The surface this nanobody covers is a stretch of β-strands and bordering loops, rich in aliphatic and aromatic side chains with a few charged ones among them. It belongs to an APCDD1 domain-containing protein from Microbulbifer. All structures and binding effects described here are computed predictions, not experimental measurements.

Target sequence: MYKLTAIAVAGLLATSVTQARSLSSELVGQWQSQCKKASGRYLQVISHFSEAGDYKAKSAFYTDAGCKAPMGMEIVSTGKYRLGSLLTTPGGDQAQEIDLEVRELHSGGMTLPGVGEQVYQIIAIIDGRLVFGDAPGLPAVTGGQRPTKLNKNFYSNKQ

Starting nanobody: DVQLVESGGGLVQAGGSLRLSCAASGFTPREFGMYWGRQAPGKGREWVSGISKSGSTTAYASSVKGRFTISRDNAKNTLYLQMNNLKPEDTALYYCAKVVFDYGLLPYWGQGTQVTVSS

Computed backbone of the complex, before any changes:
Amino acid sequence: MYKLTAIAVAGLLATSVTQARSLSSELVGQWQSQCKKASGRYLQVISHFSEAGDYKAKSAFYTDAGCKAPMGMEIVSTGKYRLGSLLTTPGGDQAQEIDLEVRELHSGGMTLPGVGEQVYQIIAIIDGRLVFGDAPGLPAVTGGQRPTKLNKNFYSNKQ
Amino acid sequence: DVQLVESGGGLVQAGGSLRLSCAASGFTPREFGMYWGRQAPGKGREWVSGISKSGSTTAYASSVKGRFTISRDNAKNTLYLQMNNLKPEDTALYYCAKVVFDYGLLPYWGQGTQVTVSS
């Protein structure tokens, strides 16, 4: 009377799950831009992206190139964001489409006009630096054209 | 890049009027609107008024509401602030700003024009 016992060697293979949302998880958190010279003054943006699809951006003004001497007049925007399709730029960089809807726009006690604007952009995270698309101006029609190139000269670092 | 040049400031007696202008150049298709701000001596900067890119929506700080009127002429790419019934408290450097969505909200502003209201 034969009982054949098959010994199955179950190798525990660690299967890597390729995450389709690499920028989604890396984008979540707080980012601080370089100190940018604009119109004889300096500005810096602090932005936050939540896992729930909320964004907050604070633009602050400074008198110095180090962004250490604040001038007041911070602008705060909040709203929703949604990531879209992955793409390859002409320069060969991987980027992702991002849509933003402005829900609130204010400075101090004043609500600024501009609520309800839709923004069509691209982002990339390159060497841990958040970069947005270089948005060429088009005068013809209501803007909504998405950039096709990244502006690598202005980036944000994760906080 | 956006360039903003303010004009129309000066010395005026209390109760008087001034009209400020802001000549804007450059094209930014993602702008939200244009704004006037001010900085009084010994005080921080504050927003005074704003107008949407179409001109259809305006906002005013409570201290100027009913006395100041913001407007824009999109054909001339020019922003205006009509200031009536001026008070000594309105003495400040007035500057215009344009807010664009490029890397987040990137405000651009001019050097300003001085308004001095004598009592």
């Amino acid at each position: 009377m034969y009982k054949l016992t098959a010994i199955a060697v179950a190798g525990l293979l660690a299967t890597s799950v390729t995450q389709a949302r690499s920028l989604s998880s890396e984008l979540v958190g707080q980012w601080q831009s370089q100190c940018k010279k604009a119109s004889g003054r300096y500005l810096q943006v602090i932005s936050h992206f939540s896992e729930a699809g909320d964004y907050k951006a604070k633009s602050a003004f400074y008198t110095d190139a180090g962004c250490k001497a604040p001038m007041g007049m911070e602008i705060v925007s909040t709203g929703k964001y949604r990531l879209g399709s992955l793409l390859t730029t002409p320069g060969g960089d991987q980027a992702q489409e991002i849509d933003l809807e402005v829900r609130e726009l204010h400075s101090g006690g004043m609500t600024l006009p501009g609520v309800g604007e839709q923004v069509y952009q691209i982002i990339a995270i390159i060497d841990g630096r958040l970069v947005f698309g270089d948005a060429p101006g088009l005068p013809a029609v209501t803007g909504g054209q998405r950039p096709t190139k990244l502006n690598k000269n202005f980036y944000s670092n994760k906080q | 890049d956006v360039q903003l040049v303010e004009s129309g400031g000066g010395l005026v007696q209390a109760g008087g009027s001034l009209r400020l202008s802001c000549a804007a150049s450059g094209f930014t298709p993602r702008e939200f609107g244009m704004y006037w701000g001010r900085q009084a001596p010994g005080k921080g900067r504050e927003w005074v008024s704003g107008i949407s890119k179409s001109g259809s929506t305006t906002a005013y700080a409570s201290s100027v509401k009913g006395r100041f009127t913001i407007s824009r002429d999109n054909a001339k790419n020019t922003l205006y602030l009509q200031m009536n019934n001026l008070k000594p408290e309105d003495t400040a450097l007035y500057y215009c700003a344009k807010v664009v969505f490029d890397y987040g909200l990137l405000p651009y502003w001019g050097q300003g024009t001085q308004v001095t209201v004598s009592s």

Numbering runs sequentially along each chain and follows no antibody scheme. Each design is compared with its parent, the best design up to that point.

Does the Y35M variant lose affinity for the target? No, predicted affinity is about the same. In CDR1, Tyr35 rests against target Leu112 and Pro113 and hydrogen-bonds to the proline's backbone. Methionine keeps only the leucine contact, and binder Trp47 also loses its hydrogen bond to target Ser107. A flexible hydrophobic side chain seems an adequate substitute, but it brings no gain and is not kept.

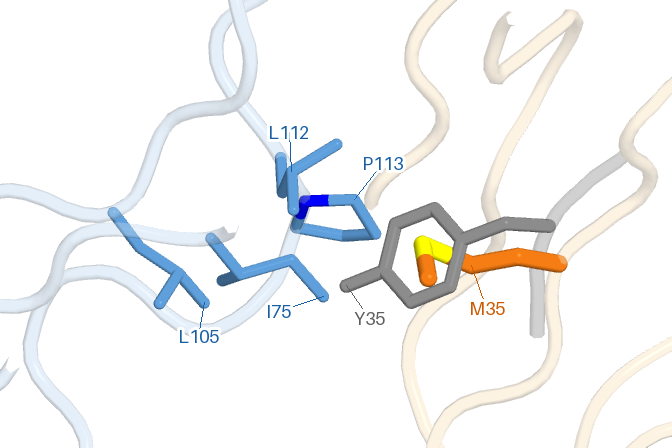
Y35M beside target Leu112 and Pro113, with the old side chain gray, the new one orange and target residues blue. The close-ups each come from a single predicted structure, whose polar contacts are dashed; a bond that most other predictions lack is treated as absent in the text.

Is it true that with F101Y the binder no longer binds as well as its parent? Yes, it is predicted to bind less well. Phe101 in CDR3 lies against target Leu100 and Val119. Tyrosine gains a hydrogen bond to target Glu117 but leaves the leucine, suggesting that the polar contact does not repay the lost packing.

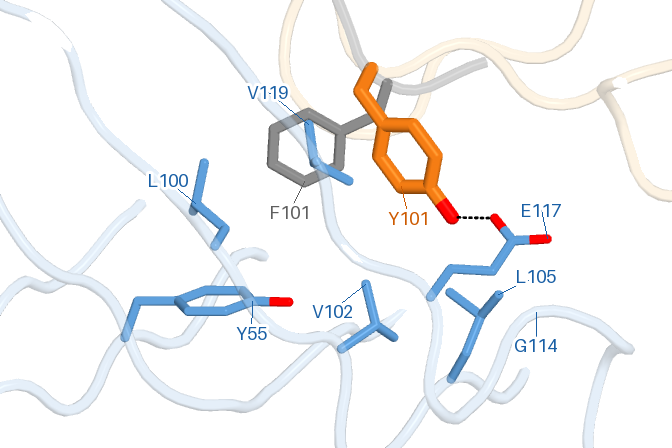
F101Y among target Leu100, Glu117 and Val119.

Does G50N favor binding or disfavor it? The prediction strongly disfavors it. Gly50 in CDR2 only grazes target Met110 and Pro113, and with asparagine the binder cannot be placed reliably. There may be no room for this side chain, though there are no new contacts to confirm that.

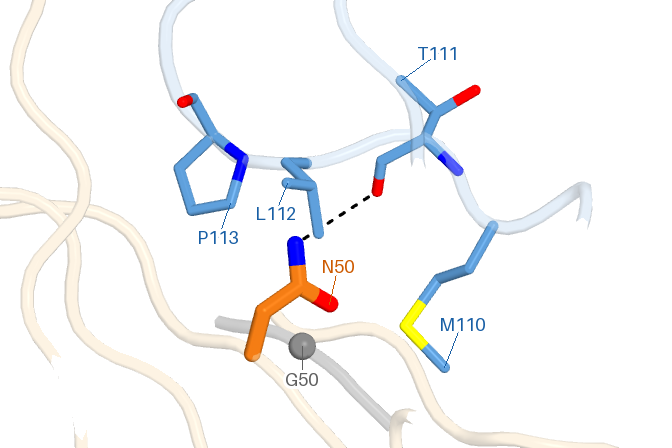
G50N beside the target loop from Met110 to Pro113.

Does P29L leave affinity intact? Yes, modelled affinity is essentially unchanged. Neither proline nor leucine at this CDR1 position makes a lasting contact with the target, which probably explains the tolerance. The starting design remains the parent.

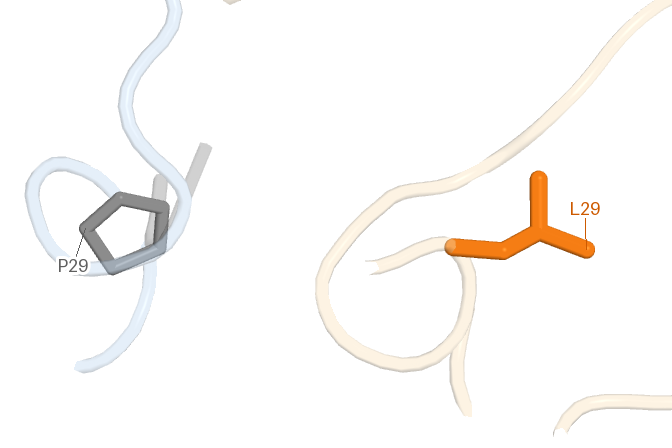
P29L, with the old binder laid onto the new pose and no target residue near enough to draw.

What does L105V/P107A do to the strength of the complex? It strengthens it greatly in the model, and this design becomes the parent. Both CDR3 side chains shrink. Binder Val105 keeps the backbone hydrogen bond to target Ser59 and the packing against target Ser77 and Leu105, while binder Ala107 stays on target Phe61. Both give up target Ile75.

In the framework, Val2 gains a backbone hydrogen bond to target Ser39, and Arg45 leaves the like charge of target Arg41 and bonds to the backbone of target Met71. Smaller residues may let the whole binder settle better, but neither mutation can be credited alone.

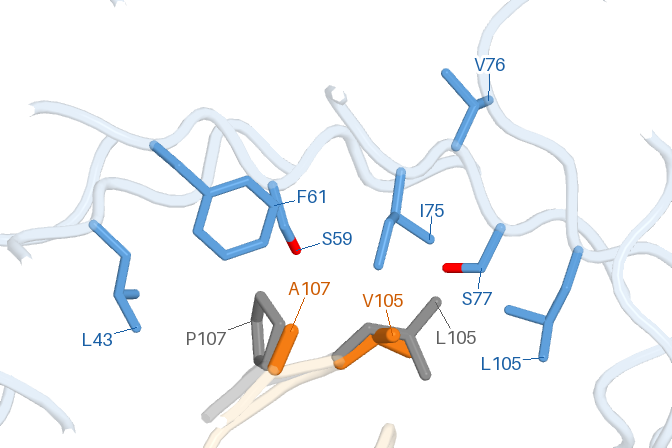
L105V/P107A against target Ser59, Phe61, Ile75 and Ser77.

Does the F101G/D102Y variant lose affinity? Yes, the predicted loss is large. In this parent, binder Phe101 touches target Leu100, Val119, Gln121 and Phe132, whereas glycine scarcely reaches the valine. Next along CDR3, Tyr102 lacks the backbone hydrogen bond that Asp102 makes to target Gln121. The binder shifts, and its Phe32 comes off target Val102 and Leu105. Removing a well-packed ring is a plausible cause, although the mutations are not separated here.

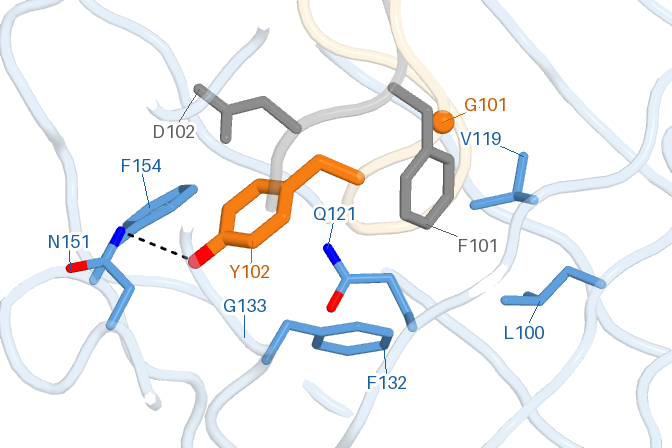
F101G/D102Y near target Leu100, Val119, Gln121 and Phe132.

Is it true that S52Y leaves the binder weaker than its parent? Yes, it is predicted to be far weaker. Ser52 in CDR2 just brushes target Pro113 and Gly114, while tyrosine packs against both and hydrogen-bonds to target Glu117. However, binder Phe32 loses target Val102, and binder Phe101 loses target Gln121 and Phe132. The bulky ring may win its local contacts at the expense of the overall fit.

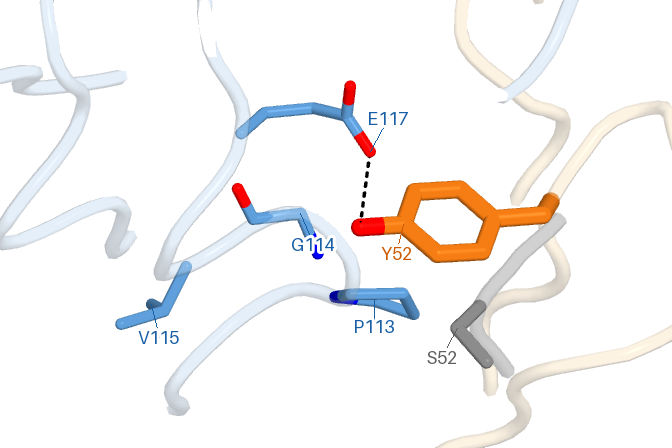
S52Y beside target Pro113, Gly114 and Glu117.

Does A107E favor binding or disfavor it? It heavily disfavors it in the model. Binder Ala107 sits on target Phe61, and glutamate leaves no dependable bound arrangement. A longer, charged side chain is probably costly to bury in this nonpolar patch.

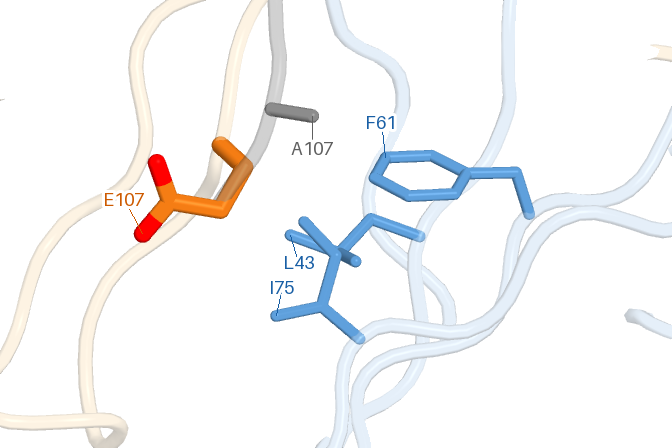
A107E with target Leu43, Phe61 and Ile75.

Does V99W/V105T leave affinity intact? No, predicted affinity drops sharply. In CDR3, Val99 touches target Ile75, and tryptophan extends to target Leu112 as well. Binder Thr105 keeps the backbone bond to target Ser59 but trades target Ser77 and Leu105 for Ile75. Crowding by the indole, a hydroxyl in greasy surroundings, or both could be responsible.

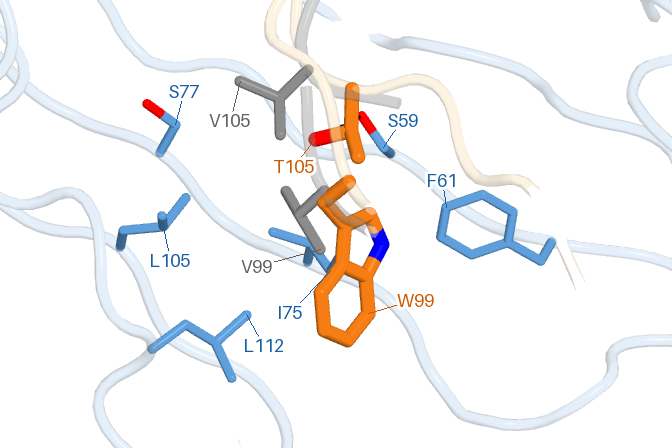
V99W/V105T among target Ser59, Ile75, Ser77, Leu105 and Leu112.

What does R30S/F32W do to the strength of the complex? It is predicted to weaken it severely. Arg30 in CDR1 forms a salt bridge with target Glu117, lies against target Val119 and bonds to the backbone of target Gln118, none of which serine retains. Binder Phe32 fits against target Val102, Leu105 and Gly114, but tryptophan meets target Pro139 instead as the binder moves. Both positions lose their partners, so either may contribute.

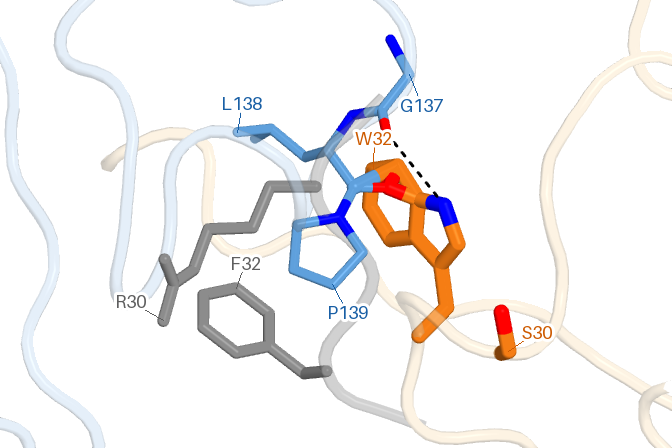
R30S/F32W near target Gly137, Leu138 and Pro139, with the old binder laid onto the new pose.

Does the D102M variant lose affinity? Yes, computed affinity falls. The backbone hydrogen bond from binder Asp102 to target Gln121 disappears, and methionine only skims target Phe132. The binder's neighboring Phe101 and Tyr103 also lose contacts. Since the missing bond comes from the main chain, aspartate may act indirectly, by shaping CDR3.

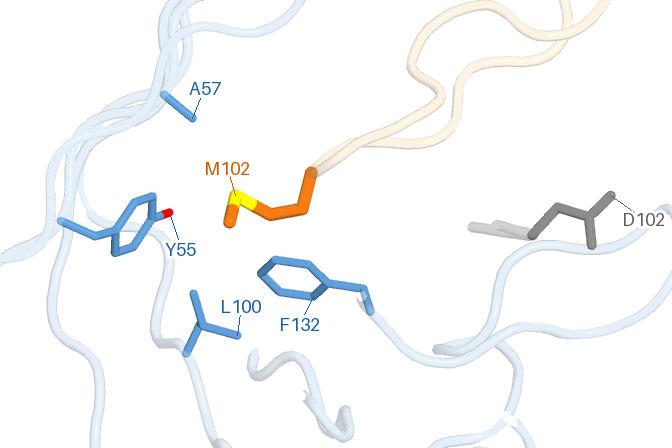
D102M near target Tyr55, Leu100 and Phe132, with the old binder laid onto the new pose.

Is it true that with R30Y the binder no longer binds as well as its parent? No, it is predicted to bind far better, and this design becomes the parent. Tyrosine gives up the arginine's salt bridge to target Glu117, stays on target Val119, and hydrogen-bonds to the backbone of target Tyr120 instead of Gln118. Binder Trp109 picks up target Met71, while the CDR3 contacts with target Gln121 and Lys36 lapse.

Salt bridges near solvent often contribute little, and a rigid ring that both packs and bonds may be worth more than a flexible arginine. The serine tried earlier offers neither contact.

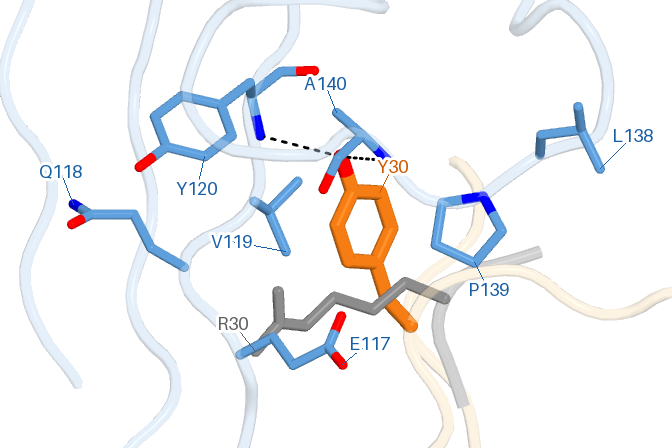
R30Y alongside target Glu117, Gln118, Val119 and Tyr120.

Does I51W/A59L favor binding or disfavor it? The model disfavors it by a wide margin. In CDR2, Ile51 hardly reaches target Pro113, and tryptophan finds no stable partner on the target. Binder Leu59 keeps alanine's contact with that proline and adds target Met110. These contacts do not explain the loss, though the extra bulk might strain the nanobody itself.

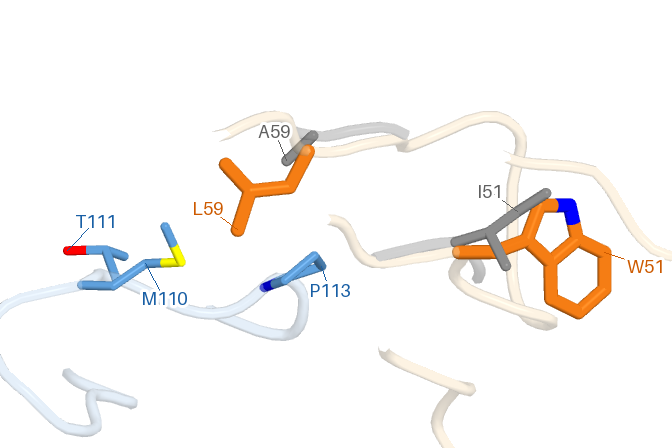
I51W/A59L near target Met110, Thr111 and Pro113, with the old binder laid onto the new pose.

Does F32L/G104P leave affinity intact? No, modelled affinity falls steeply. Binder Leu32 still reaches target Val102 and Leu105, as phenylalanine does. In CDR3, Gly104 lightly touches target Tyr55, whereas proline presses on target Ala57. Proline restricts the backbone and may distort the loop, but this pair alone cannot show which mutation matters.

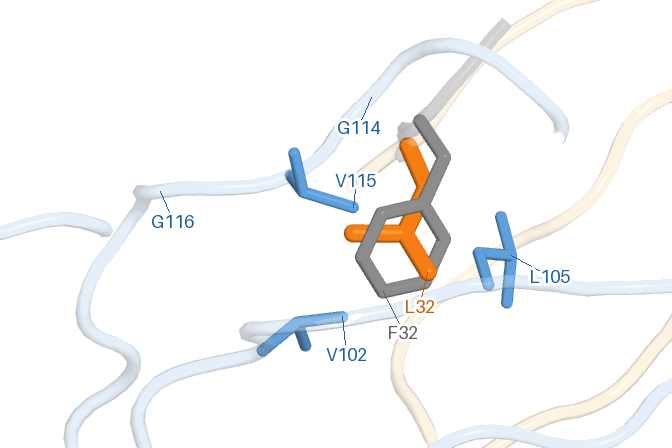
The F32L mutation of F32L/G104P, beside target Val102, Leu105 and Gly114.

What does F32L alone do to the strength of the complex? It weakens the predicted complex, though less than the pair does. Leucine again meets target Val102 and Leu105 and adds Glu117, but binder Trp47 loses target Leu112 and binder Val105 loses target Ser77. The flat phenyl ring seems to fill this site better, and the comparison suggests that G104P carries a cost of its own.

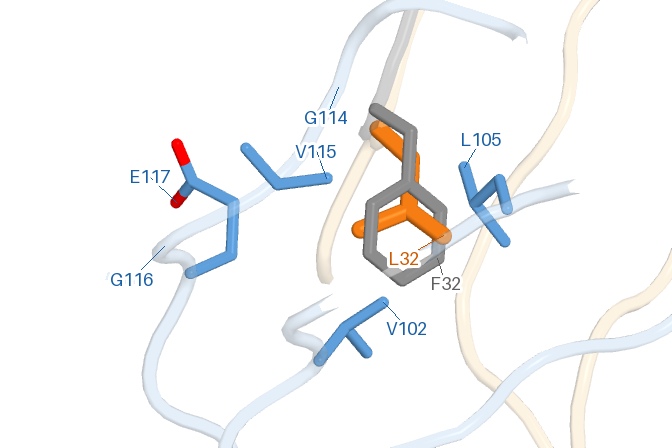
F32L beside target Val102, Leu105 and Glu117.

Does the F27K variant lose affinity? No, predicted affinity is roughly preserved, and the parent stays. Phe27 in CDR1 covers target Gly137, Leu138 and Pro139. Lysine touches only the glycine, but binder Thr28 gains a backbone-to-backbone hydrogen bond with that same residue, which may offset the lost packing.

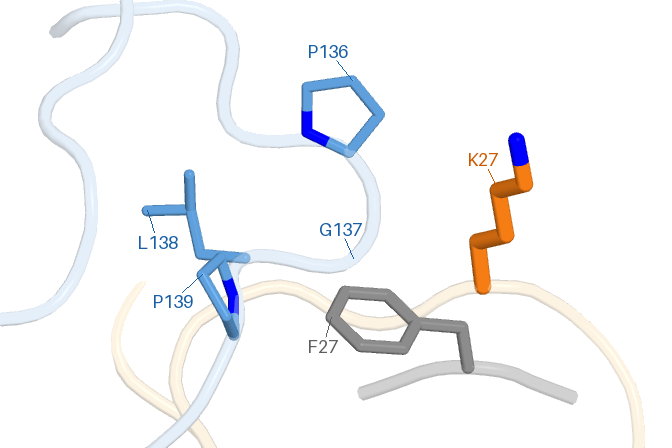
F27K beside the target loop from Pro136 to Pro139.

Is it true that Y35F/Y103W binds less well than its parent? Yes, much less well in the prediction. Binder Phe35 keeps target Leu112 but loses both packing and hydrogen bonding to target Pro113. In CDR3, Tyr103 spans target Phe132 and Phe154, while tryptophan holds only the first. Y35M tolerates similar losses, so suspicion falls on Y103W, but that comparison involves a different side chain and parent.

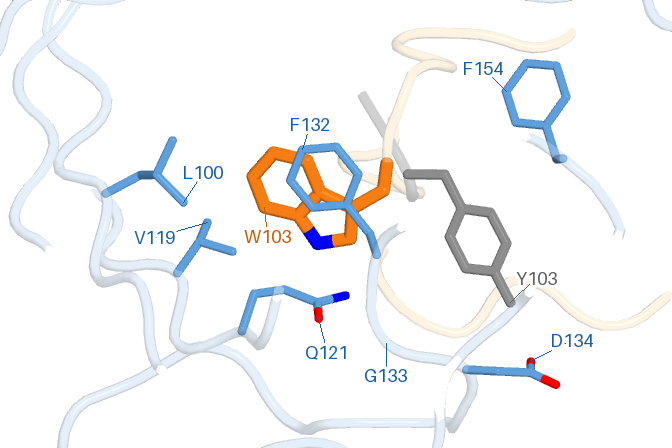
The Y103W mutation of Y35F/Y103W, near target Gln121, Phe132 and Phe154.

Does Y35R favor binding or disfavor it? It is predicted to disfavor it strongly. Where binder Tyr35 lies on target Leu112 and Pro113, arginine yields no trustworthy model of the complex. Since methionine is tolerated here, the likely problem is a charge against a hydrophobic surface.

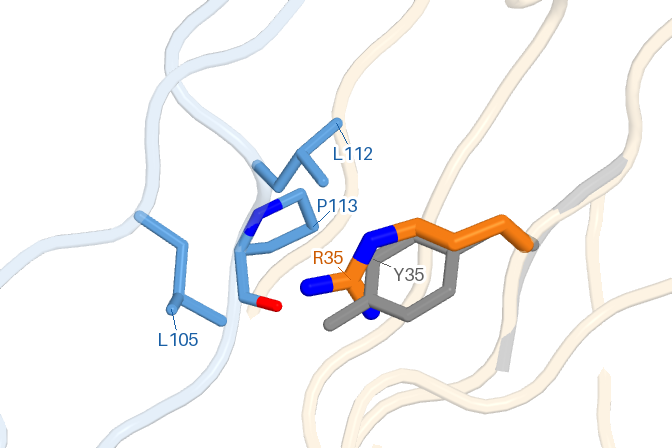
Y35R near target Leu105, Leu112 and Pro113, with the variant laid onto the earlier design's pose.

The best design of the series carries R30Y/L105V/P107A and is predicted to bind far better than the start, with a confidently modelled interface.

Final sequence: DVQLVESGGGLVQAGGSLRLSCAASGFTPYEFGMYWGRQAPGKGREWVSGISKSGSTTAYASSVKGRFTISRDNAKNTLYLQMNNLKPEDTALYYCAKVVFDYGVLAYWGQGTQVTVSS

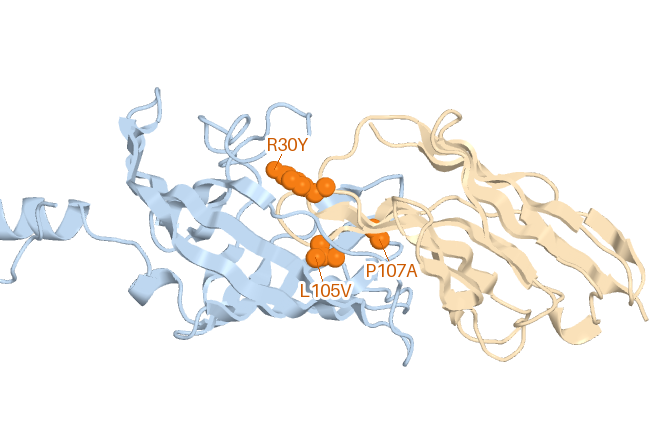
The whole final complex, with the target pale blue, the binder pale orange and the R30Y/L105V/P107A side chains as orange spheres.

For this target, the predictions favor closely sized, mostly uncharged side chains. In CDR3, they favor small Val105 and Ala107 together over the strands bearing target Ser59, Phe61 and Ser77. They also favor binder Phe101 on target Leu100 and Val119, and keeping the adjacent Asp102, Gly104 and Tyr103, whose ring meets target Phe132 and Phe154.

In CDR1, they favor Tyr30 reaching the backbone of target Tyr120, Phe32 on target Val102 and Leu105, and tyrosine or methionine at position 35 against target Leu112. The binder's framework completes the interface, with Arg45, Trp47 and Trp109 around target Met73, although no mutation tests them. Binder positions 27 and 29 tolerate the changes tried.

The predictions argue against charge at binder positions 35 and 107, added bulk in CDR2, and trading hydrophobic packing for a hydrogen bond at position 101. An extra contact appears to help only when the rest of the binder can still sit well.